# Binder variants against a thioredoxin domain-containing protein from Venturia

The target is a thioredoxin domain-containing protein from Venturia, and the binder is a 91-residue minibinder. All structures and binding outcomes here are computational estimates from predicted interfaces; none has been measured.

Target sequence: MSLPVSTDSPTDLIAFLEAEPHPKYLVVYASPRPADGLSWCGDCRRAEPLISEKLVGEREGRVRVVLAGDEGEWRSPTNPYRKSPFLITALPTIIKVTQQQHASENHCCTDGQCSIDEEADGTVWTRLVEEDCFDEGKLEEFLREGKGDGR

Starting binder, the first parent: SSEFEELKKQGMTLKQIIQYFFNKFMNEAKSKGMSHSLKRVIRRYFRHLYNNAPYLPEEFVKDFVEQLQDLLAEGNSEKIFKFIIKMELAQ

Predicted starting complex, target first:
Amino acid sequence: MSLPVSTDSPTDLIAFLEAEPHPKYLVVYASPRPADGLSWCGDCRRAEPLISEKLVGEREGRVRVVLAGDEGEWRSPTNPYRKSPFLITALPTIIKVTQQQHASENHCCTDGQCSIDEEADGTVWTRLVEEDCFDEGKLEEFLREGKGDGR
Amino acid sequence: SSEFEELKKQGMTLKQIIQYFFNKFMNEAKSKGMSHSLKRVIRRYFRHLYNNAPYLPEEFVKDFVEQLQDLLAEGNSEKIFKFIIKMELAQ
């Protein structure tokens, strides 16, 4: 069973990726060609079955799949997936979003007083690209959840 | 007049007004049991406003806090998430 393609806007995708539960995943493929319905990107065609196999099921509610456009749309510098925060430069790409946890951020509010104090707290965005997406060992390591993310 | 304008008339700086509304809205989010992630994105955007207060139009901040107040009163976490992310992207 394959993962459905999302029609969410970039804003909605970012809101999804930032929201709990984490990790969240965004999978970006080259769009299908009108002539045969296949992605114009060979690496995307090769990667899709393996990516679907690994992400369907238990993780499915934490995954979004989107299409980056036809070849012309992908080459445009105005393509939304080339811009922050996605910053995608190659296809296919899987973005993995994990929550960076700091105890000080959870203690910013005491006795009804909340501090805007600066803390480097948020989400960490990592990427697996191109042929690495159909290298089963690299894909499994990238998708591994819990302790041991070395990045 | 609005709460924003009253605080301004009391002599509060824009930074002080931002801190006031941040505190008010974080307490409201906490009392409504909103998620850690939602509170984090609210804090992140308020920190941006606070750090950039000398360069921001007061009317921009006023419009933002009034819209967020209405969304918090409605209590729809998804709408709040999308609003904050939209504000960040417009930057």

## S35K/R43Y/R47F

This variant changes a loop residue, S35, and two arginines on binder helix 3. It underperforms the parent in silico, and the parent stays. In the parent, S35 only grazes target E20, R43 packs against target C108, and the R47 side chain hydrogen-bonds to the backbone of target I116 and D117. None of the three new side chains has a reliably modelled position. Losing two positive charges beside an acidic target loop may contribute, but the three changes cannot be separated.

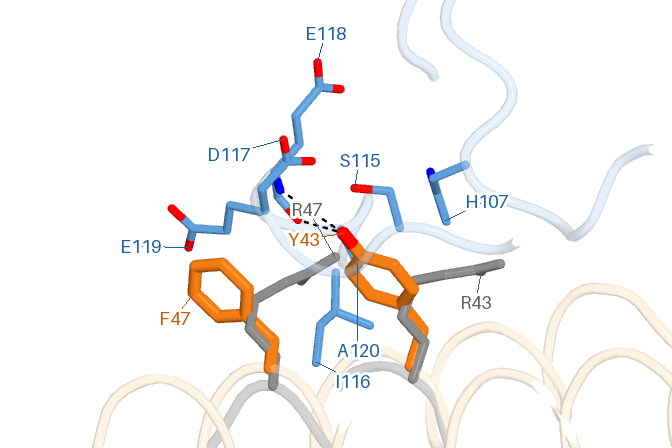
Close-up of R43Y and R47F near target residues S115, I116, D117, E118 and E119, with old side chains gray, new ones orange and the target's residues blue. In every panel, a dashed line is a polar contact in that particular model; the text goes by what most predictions agree on, which may be fewer bonds.

## L89V

L89 sits near the end of binder helix 5. Shortening it to valine leaves predicted binding essentially unchanged, so the parent is kept. Leucine packs against target T11 and I14, whereas valine makes only slight contact with them. Valine is smaller but still nonpolar, which may be why the trim is tolerated.

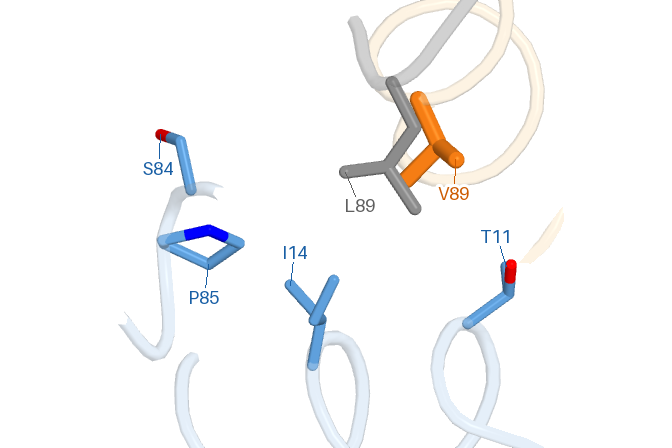
Close-up of L89V near target residues T11, I14, S84 and P85.

## I85T

One turn earlier on helix 5, I85 becomes threonine. Computed binding goes down, and the parent is retained. Isoleucine packs on target T11, I14 and A15; threonine keeps only I14. Elsewhere, binder R47 gains a salt bridge with target E119, but binder S37 loses its packing on E20 and R40 its hydrogen bond to Q99. The likeliest reason for the loss is that threonine is smaller and more polar than isoleucine at a greasy contact.

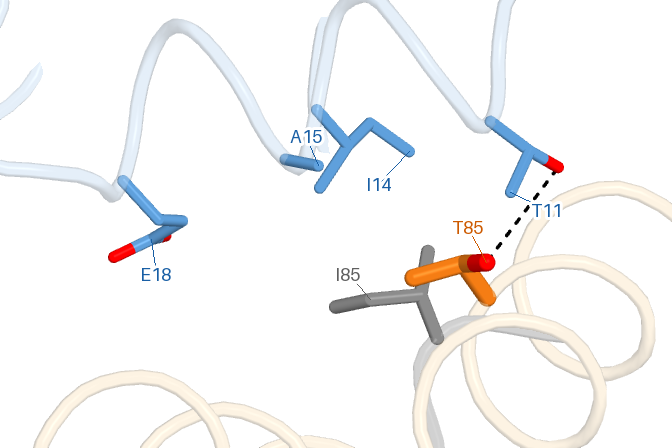
Close-up of I85T near target residues T11, I14, A15 and E18.

## F22D

Here a phenylalanine on binder helix 2 is replaced by aspartate. The change is computed to be unfavorable, and the parent carries on. F22 packs across target C114, S115 and I116, while D22 cannot be placed with confidence. A charged side chain is probably a poor substitute for an aromatic one against this largely uncharged patch.

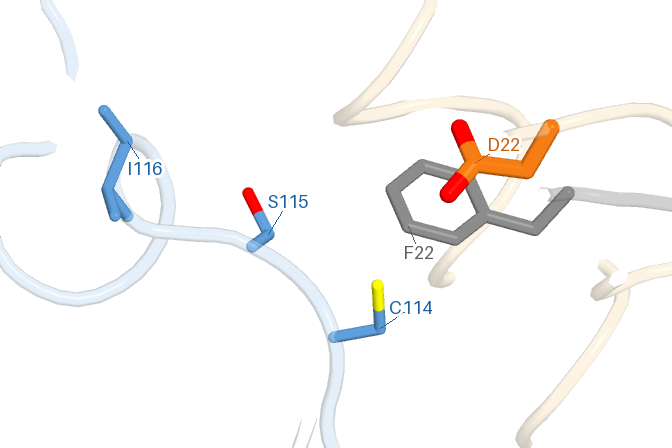
Close-up of F22D near target residues C114, S115 and I116.

## F22V/V41K/L89R

This variant combines changes on helices 2, 3 and 5. It shows a large predicted loss, and the parent remains in place. F22 and L89 supply nonpolar packing in the parent, on target C114, S115 and I116 and on target T11 and I14 respectively; V41 lies lightly against target E18. The modelled interface is too uncertain to assign contacts to the replacements. Putting a charge at L89's nonpolar contact may hurt, but the contributions of the three changes remain entangled.

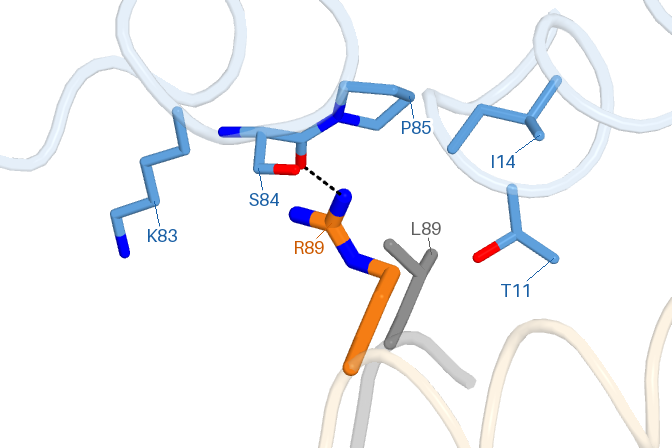
Close-up of L89R near target residues T11, I14, K83, S84 and P85.

## Y50F/D63E/F81M

Y50 is on helix 3, D63 on helix 4 and F81 on helix 5. Together, their changes give a predicted gain, and this variant becomes the new parent. F50 packs on target I116 just as Y50 does. Residue 63 has no steady target contact before or after. M81 retains the packing of F81 on target E18 and A19 and adds A15, while binder S37 gains a hydrogen bond to target E20. Methionine's flexible, nonpolar side chain may suit this surface, though the gain cannot be credited to any single change.

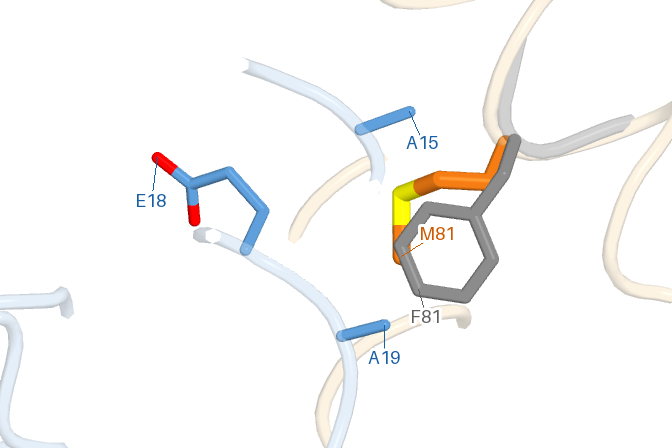
Close-up of F81M near target residues A15, E18 and A19.

## H36R/K82H/K86S

One change falls on helix 3 and two on helix 5. The variant underperforms the parent in silico and is not carried forward. H36 makes only slight contact with target E20, Q99 and D121; R36 packs on Q99 and E105 and forms salt bridges with E105 and D121. H82 still packs on target D12 and hydrogen-bonds to it, but the salt bridge made by K82 is gone. S86, like K86, scarcely meets T11. The S37 hydrogen bond to E20 also disappears. The added arginine contacts evidently do not compensate, and the contacts do not show which change is responsible.

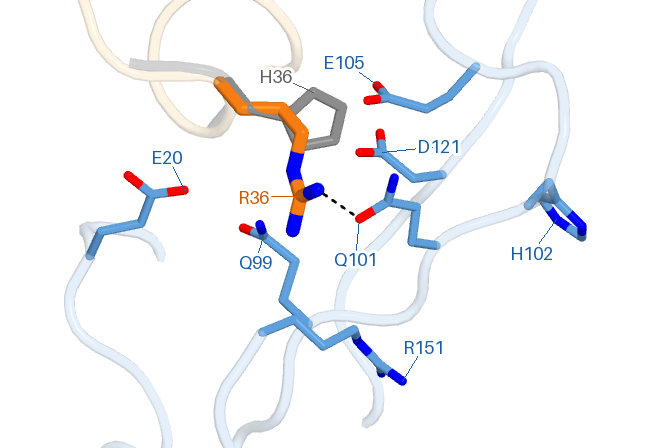
Close-up of H36R near target residues E20, Q99, E105 and D121.

## H36K/F50Y/M81E

This variant changes two helix 3 positions and one on helix 5. Predicted binding is sharply reduced, leaving the parent as it was. In the parent, H36 lightly meets target E20, Q99 and D121, F50 packs on I116, and M81 packs on A15, E18 and A19. All three replacements lack a dependable modelled placement. M81E sets a negative charge near target E18, so repulsion is a plausible contributor, but the other two changes may matter as well.

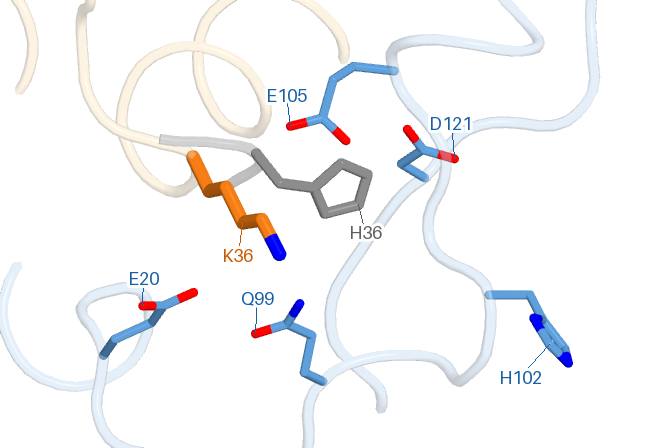
Close-up of H36K near target residues E20, Q99, H102, E105 and D121.

## S35T

The loop residue S35 becomes threonine. Computed binding holds about level, and the parent is unchanged. Serine just grazes target E20, while threonine packs against it. The extra contact is evidently too minor to shift the prediction.

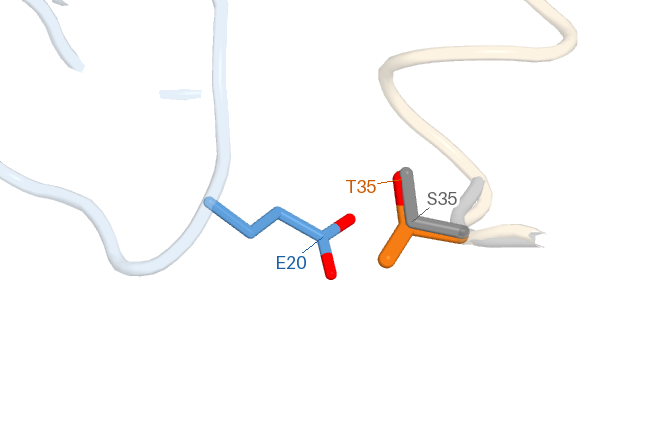
Close-up of S35T near target residue E20.

## R44E/R47L/L89I

Two helix 3 arginines and the helix 5 leucine change together. The result is a large predicted loss, and the parent is kept. R44 forms a salt bridge with target E18; R47 hydrogen-bonds to the backbone of I116 and E118 and packs on D117; L89 packs on T11 and I14. No contacts can be assigned confidently to the new residues. R44E replaces attraction to E18 with likely repulsion, although the share of each change is unresolved.

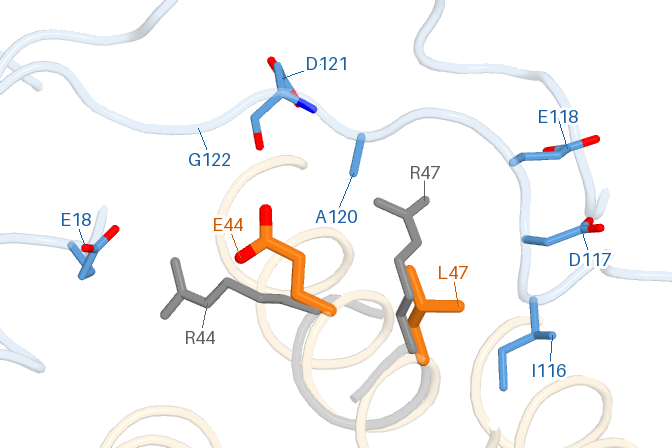
Close-up of R44E and R47L near target residues E18, I116, D117 and E118.

## R47D

R47 on helix 3 is changed by itself to aspartate. The change is computed to be unfavorable, and the parent stays. R47's hydrogen bonds to the backbone of target I116 and E118 vanish, as does its packing on D117; D47 merely packs on I116. A negative side chain is likely to be unwelcome beside target D117, E118 and E119.

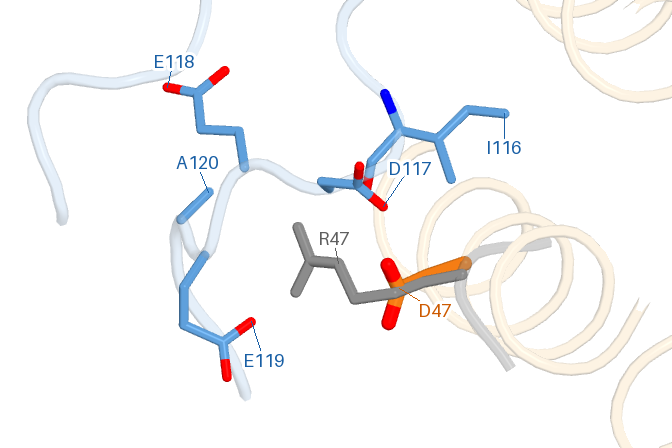
Close-up of R47D near target residues I116, D117, E118, E119 and A120.

## R43Y

R43, also on helix 3, is tested alone as tyrosine. Predicted binding is reduced, so the parent persists. R43 packs on target C108 and hydrogen-bonds to the backbone of S115. Y43 turns to other partners, hydrogen-bonding to the backbone of I116 and E118 and packing on I116 and A120, while S37 loses its hydrogen bond to E20. Tyrosine's new contacts may not offset the loss of a positive charge near this acidic loop.

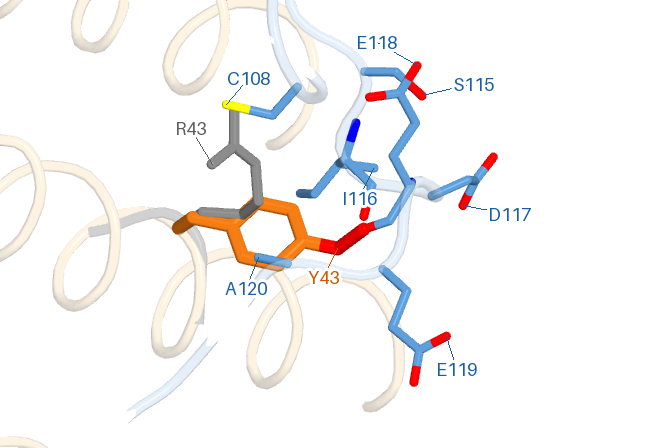
Close-up of R43Y near target residues C108, S115, I116, E118 and A120.

## L89M

At the end of helix 5, L89 becomes methionine. The variant outperforms the parent in silico and takes its place. Both side chains pack on target T11 and I14, and binder K82 loses its salt bridge with target D12. The contacts therefore do not explain the gain, although methionine's greater flexibility may let it settle better against the same nonpolar surface.

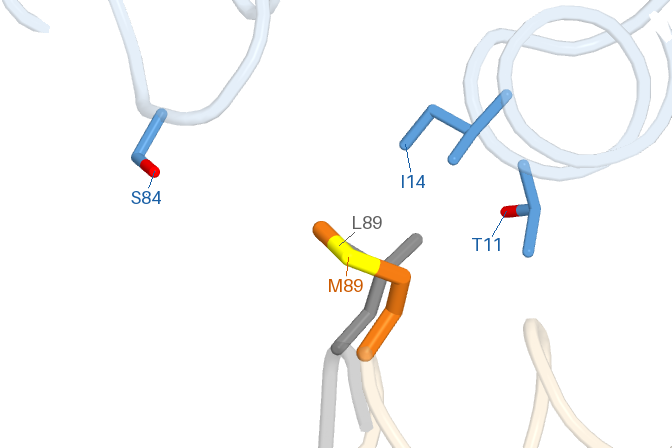
Close-up of L89M near target residues T11, I14 and S84.

## F25Y

F25 lies on helix 2 without steady contact with the target. Changing it to tyrosine leaves predicted binding about the same, and the parent is retained. Y25 makes no steady target contact either, which fits the flat result.

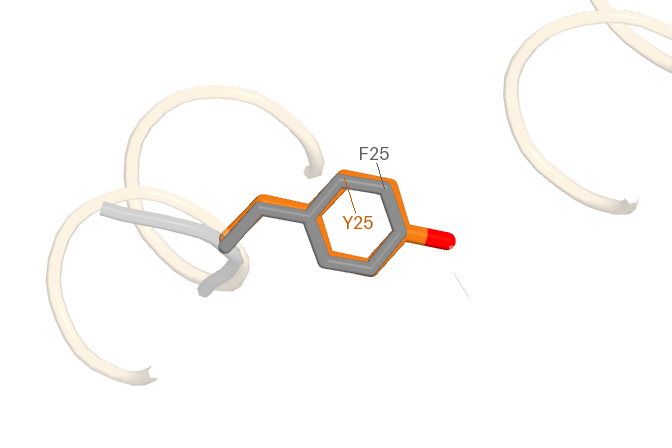
Close-up of F25Y, with no target residue close enough to be drawn.

## V41R

V41 on helix 3 is replaced by arginine. Predicted binding falls steeply, and the parent remains. Valine only skims target E18, and R41 has no trustworthy modelled position. Opposite charge alone would suggest a benefit near E18, so the contacts do not explain the loss; one possibility is that the larger side chain does not fit.

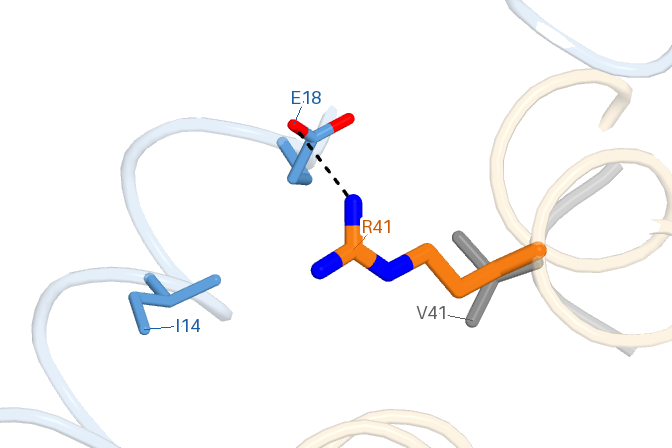
Close-up of V41R near target residues I14 and E18.

## R40T/R47N/K82A

Three positively charged residues, two on helix 3 and one on helix 5, become neutral. The variant shows a predicted loss and is not adopted. R40 pairs with target E18 through a salt bridge and a hydrogen bond to its backbone, and packs on D121 and G122; T40 keeps only D121. N47 retains the hydrogen bond to the backbone of I116 but not that to E118. A82 gives up K82's packing on D12 for a faint touch on A15. Lost charge attraction probably contributes, without showing which position matters most.

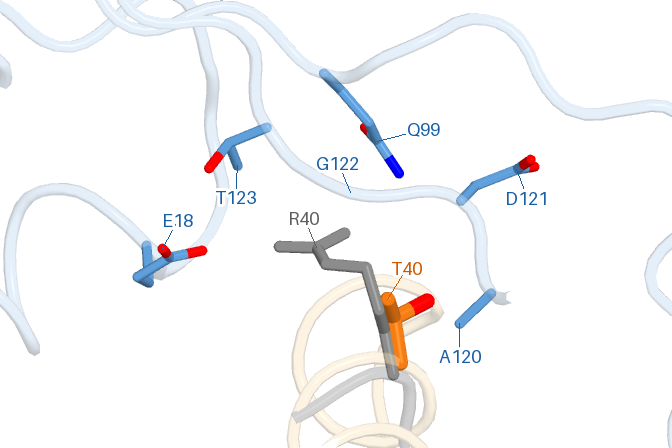
Close-up of R40T near target residues E18, Q99, D121 and G122.

## V41F/F50W/K82H

This variant enlarges two nonpolar helix 3 residues and changes the helix 5 lysine to histidine. It underperforms the parent by a wide margin, and the parent stands. In the parent, V41 brushes target E18, F50 packs on I116 and K82 packs on D12. The replacements' positions are not reliably predicted. Extra bulk at 41 and 50 may be hard to accommodate, but the changes are not tested separately here.

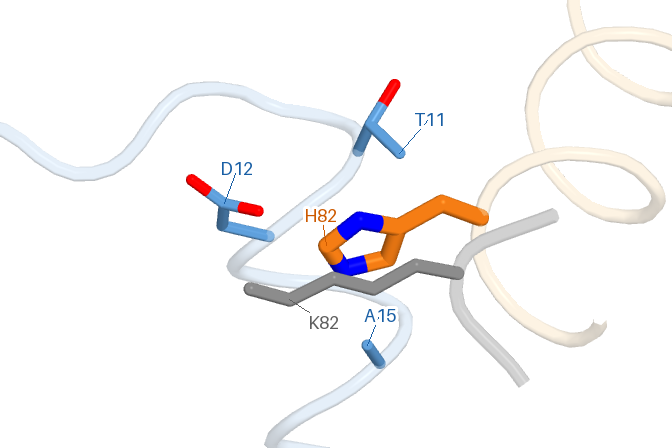
Close-up of K82H near target residues T11, D12 and A15.

## M81Q

M81 on helix 5 becomes glutamine. This single change brings a large predicted loss, and the parent is unchanged. M81 packs on target A15, E18 and A19, whereas Q81 has no confidently modelled contacts. Glutamine is polar, which probably makes it a weaker partner for the nonpolar part of this surface.

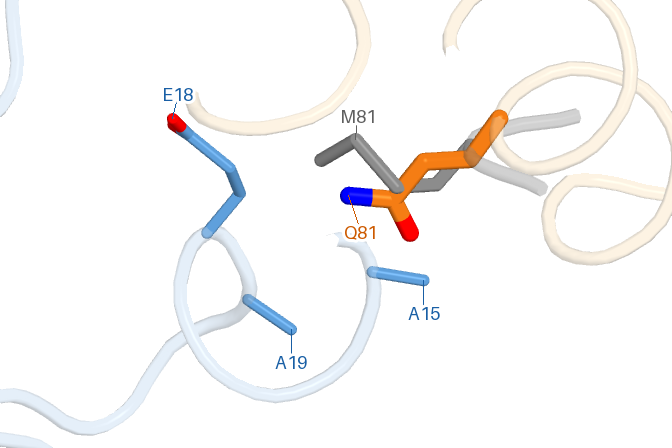
Close-up of M81Q near target residues A15, E18 and A19.

## The resulting design

The best design carries Y50F, D63E, F81M and L89M, and its predicted binding is far better than that of the starting binder.

Final binder: SSEFEELKKQGMTLKQIIQYFFNKFMNEAKSKGMSHSLKRVIRRYFRHLFNNAPYLPEEFVKEFVEQLQDLLAEGNSEKIMKFIIKMEMAQ

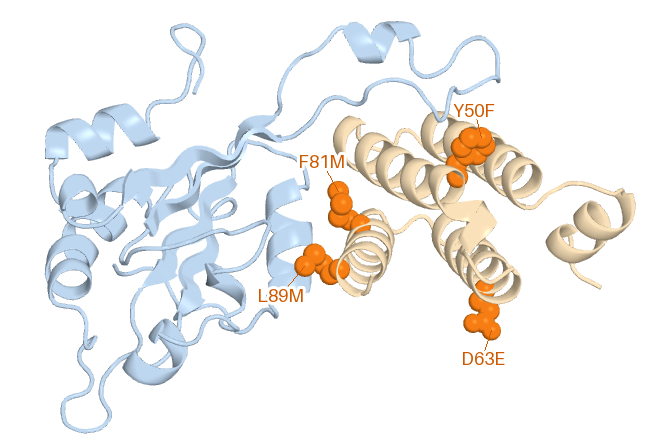
The whole final complex, with the target pale blue, the binder pale orange and the side chains that differ from the start shown as orange spheres.

## What this target favors in a binder

The predictions favor a nonpolar strip on helix 5. I85 is preferred to threonine and M81 to glutamine, while position 89 accepts leucine or valine and does best with methionine. These side chains meet target T11, I14, A15 and A19. On helix 2, aromatic F22 suits the target's C114 to I116 stretch, and aspartate there is unfavorable.

Helix 3 calls for positive charge facing the target's acidic residues. Single changes support keeping R43 and R47; R40 and R44 both pair with target E18, but their replacements were tested only in combination. More charge is not automatically better: V41R is strongly unfavorable, and the predictions favor keeping the small valine.

Some preferences remain tentative. F50 packs on target I116, but its benefit over tyrosine is never isolated, and neither is the value of K82 near D12 or of H36. Positions 25 and 35 tolerate the mild single changes tried. Overall, the predictions advise against polar or charged replacements in the nonpolar strip, and against negative charge beside the target's acidic loop.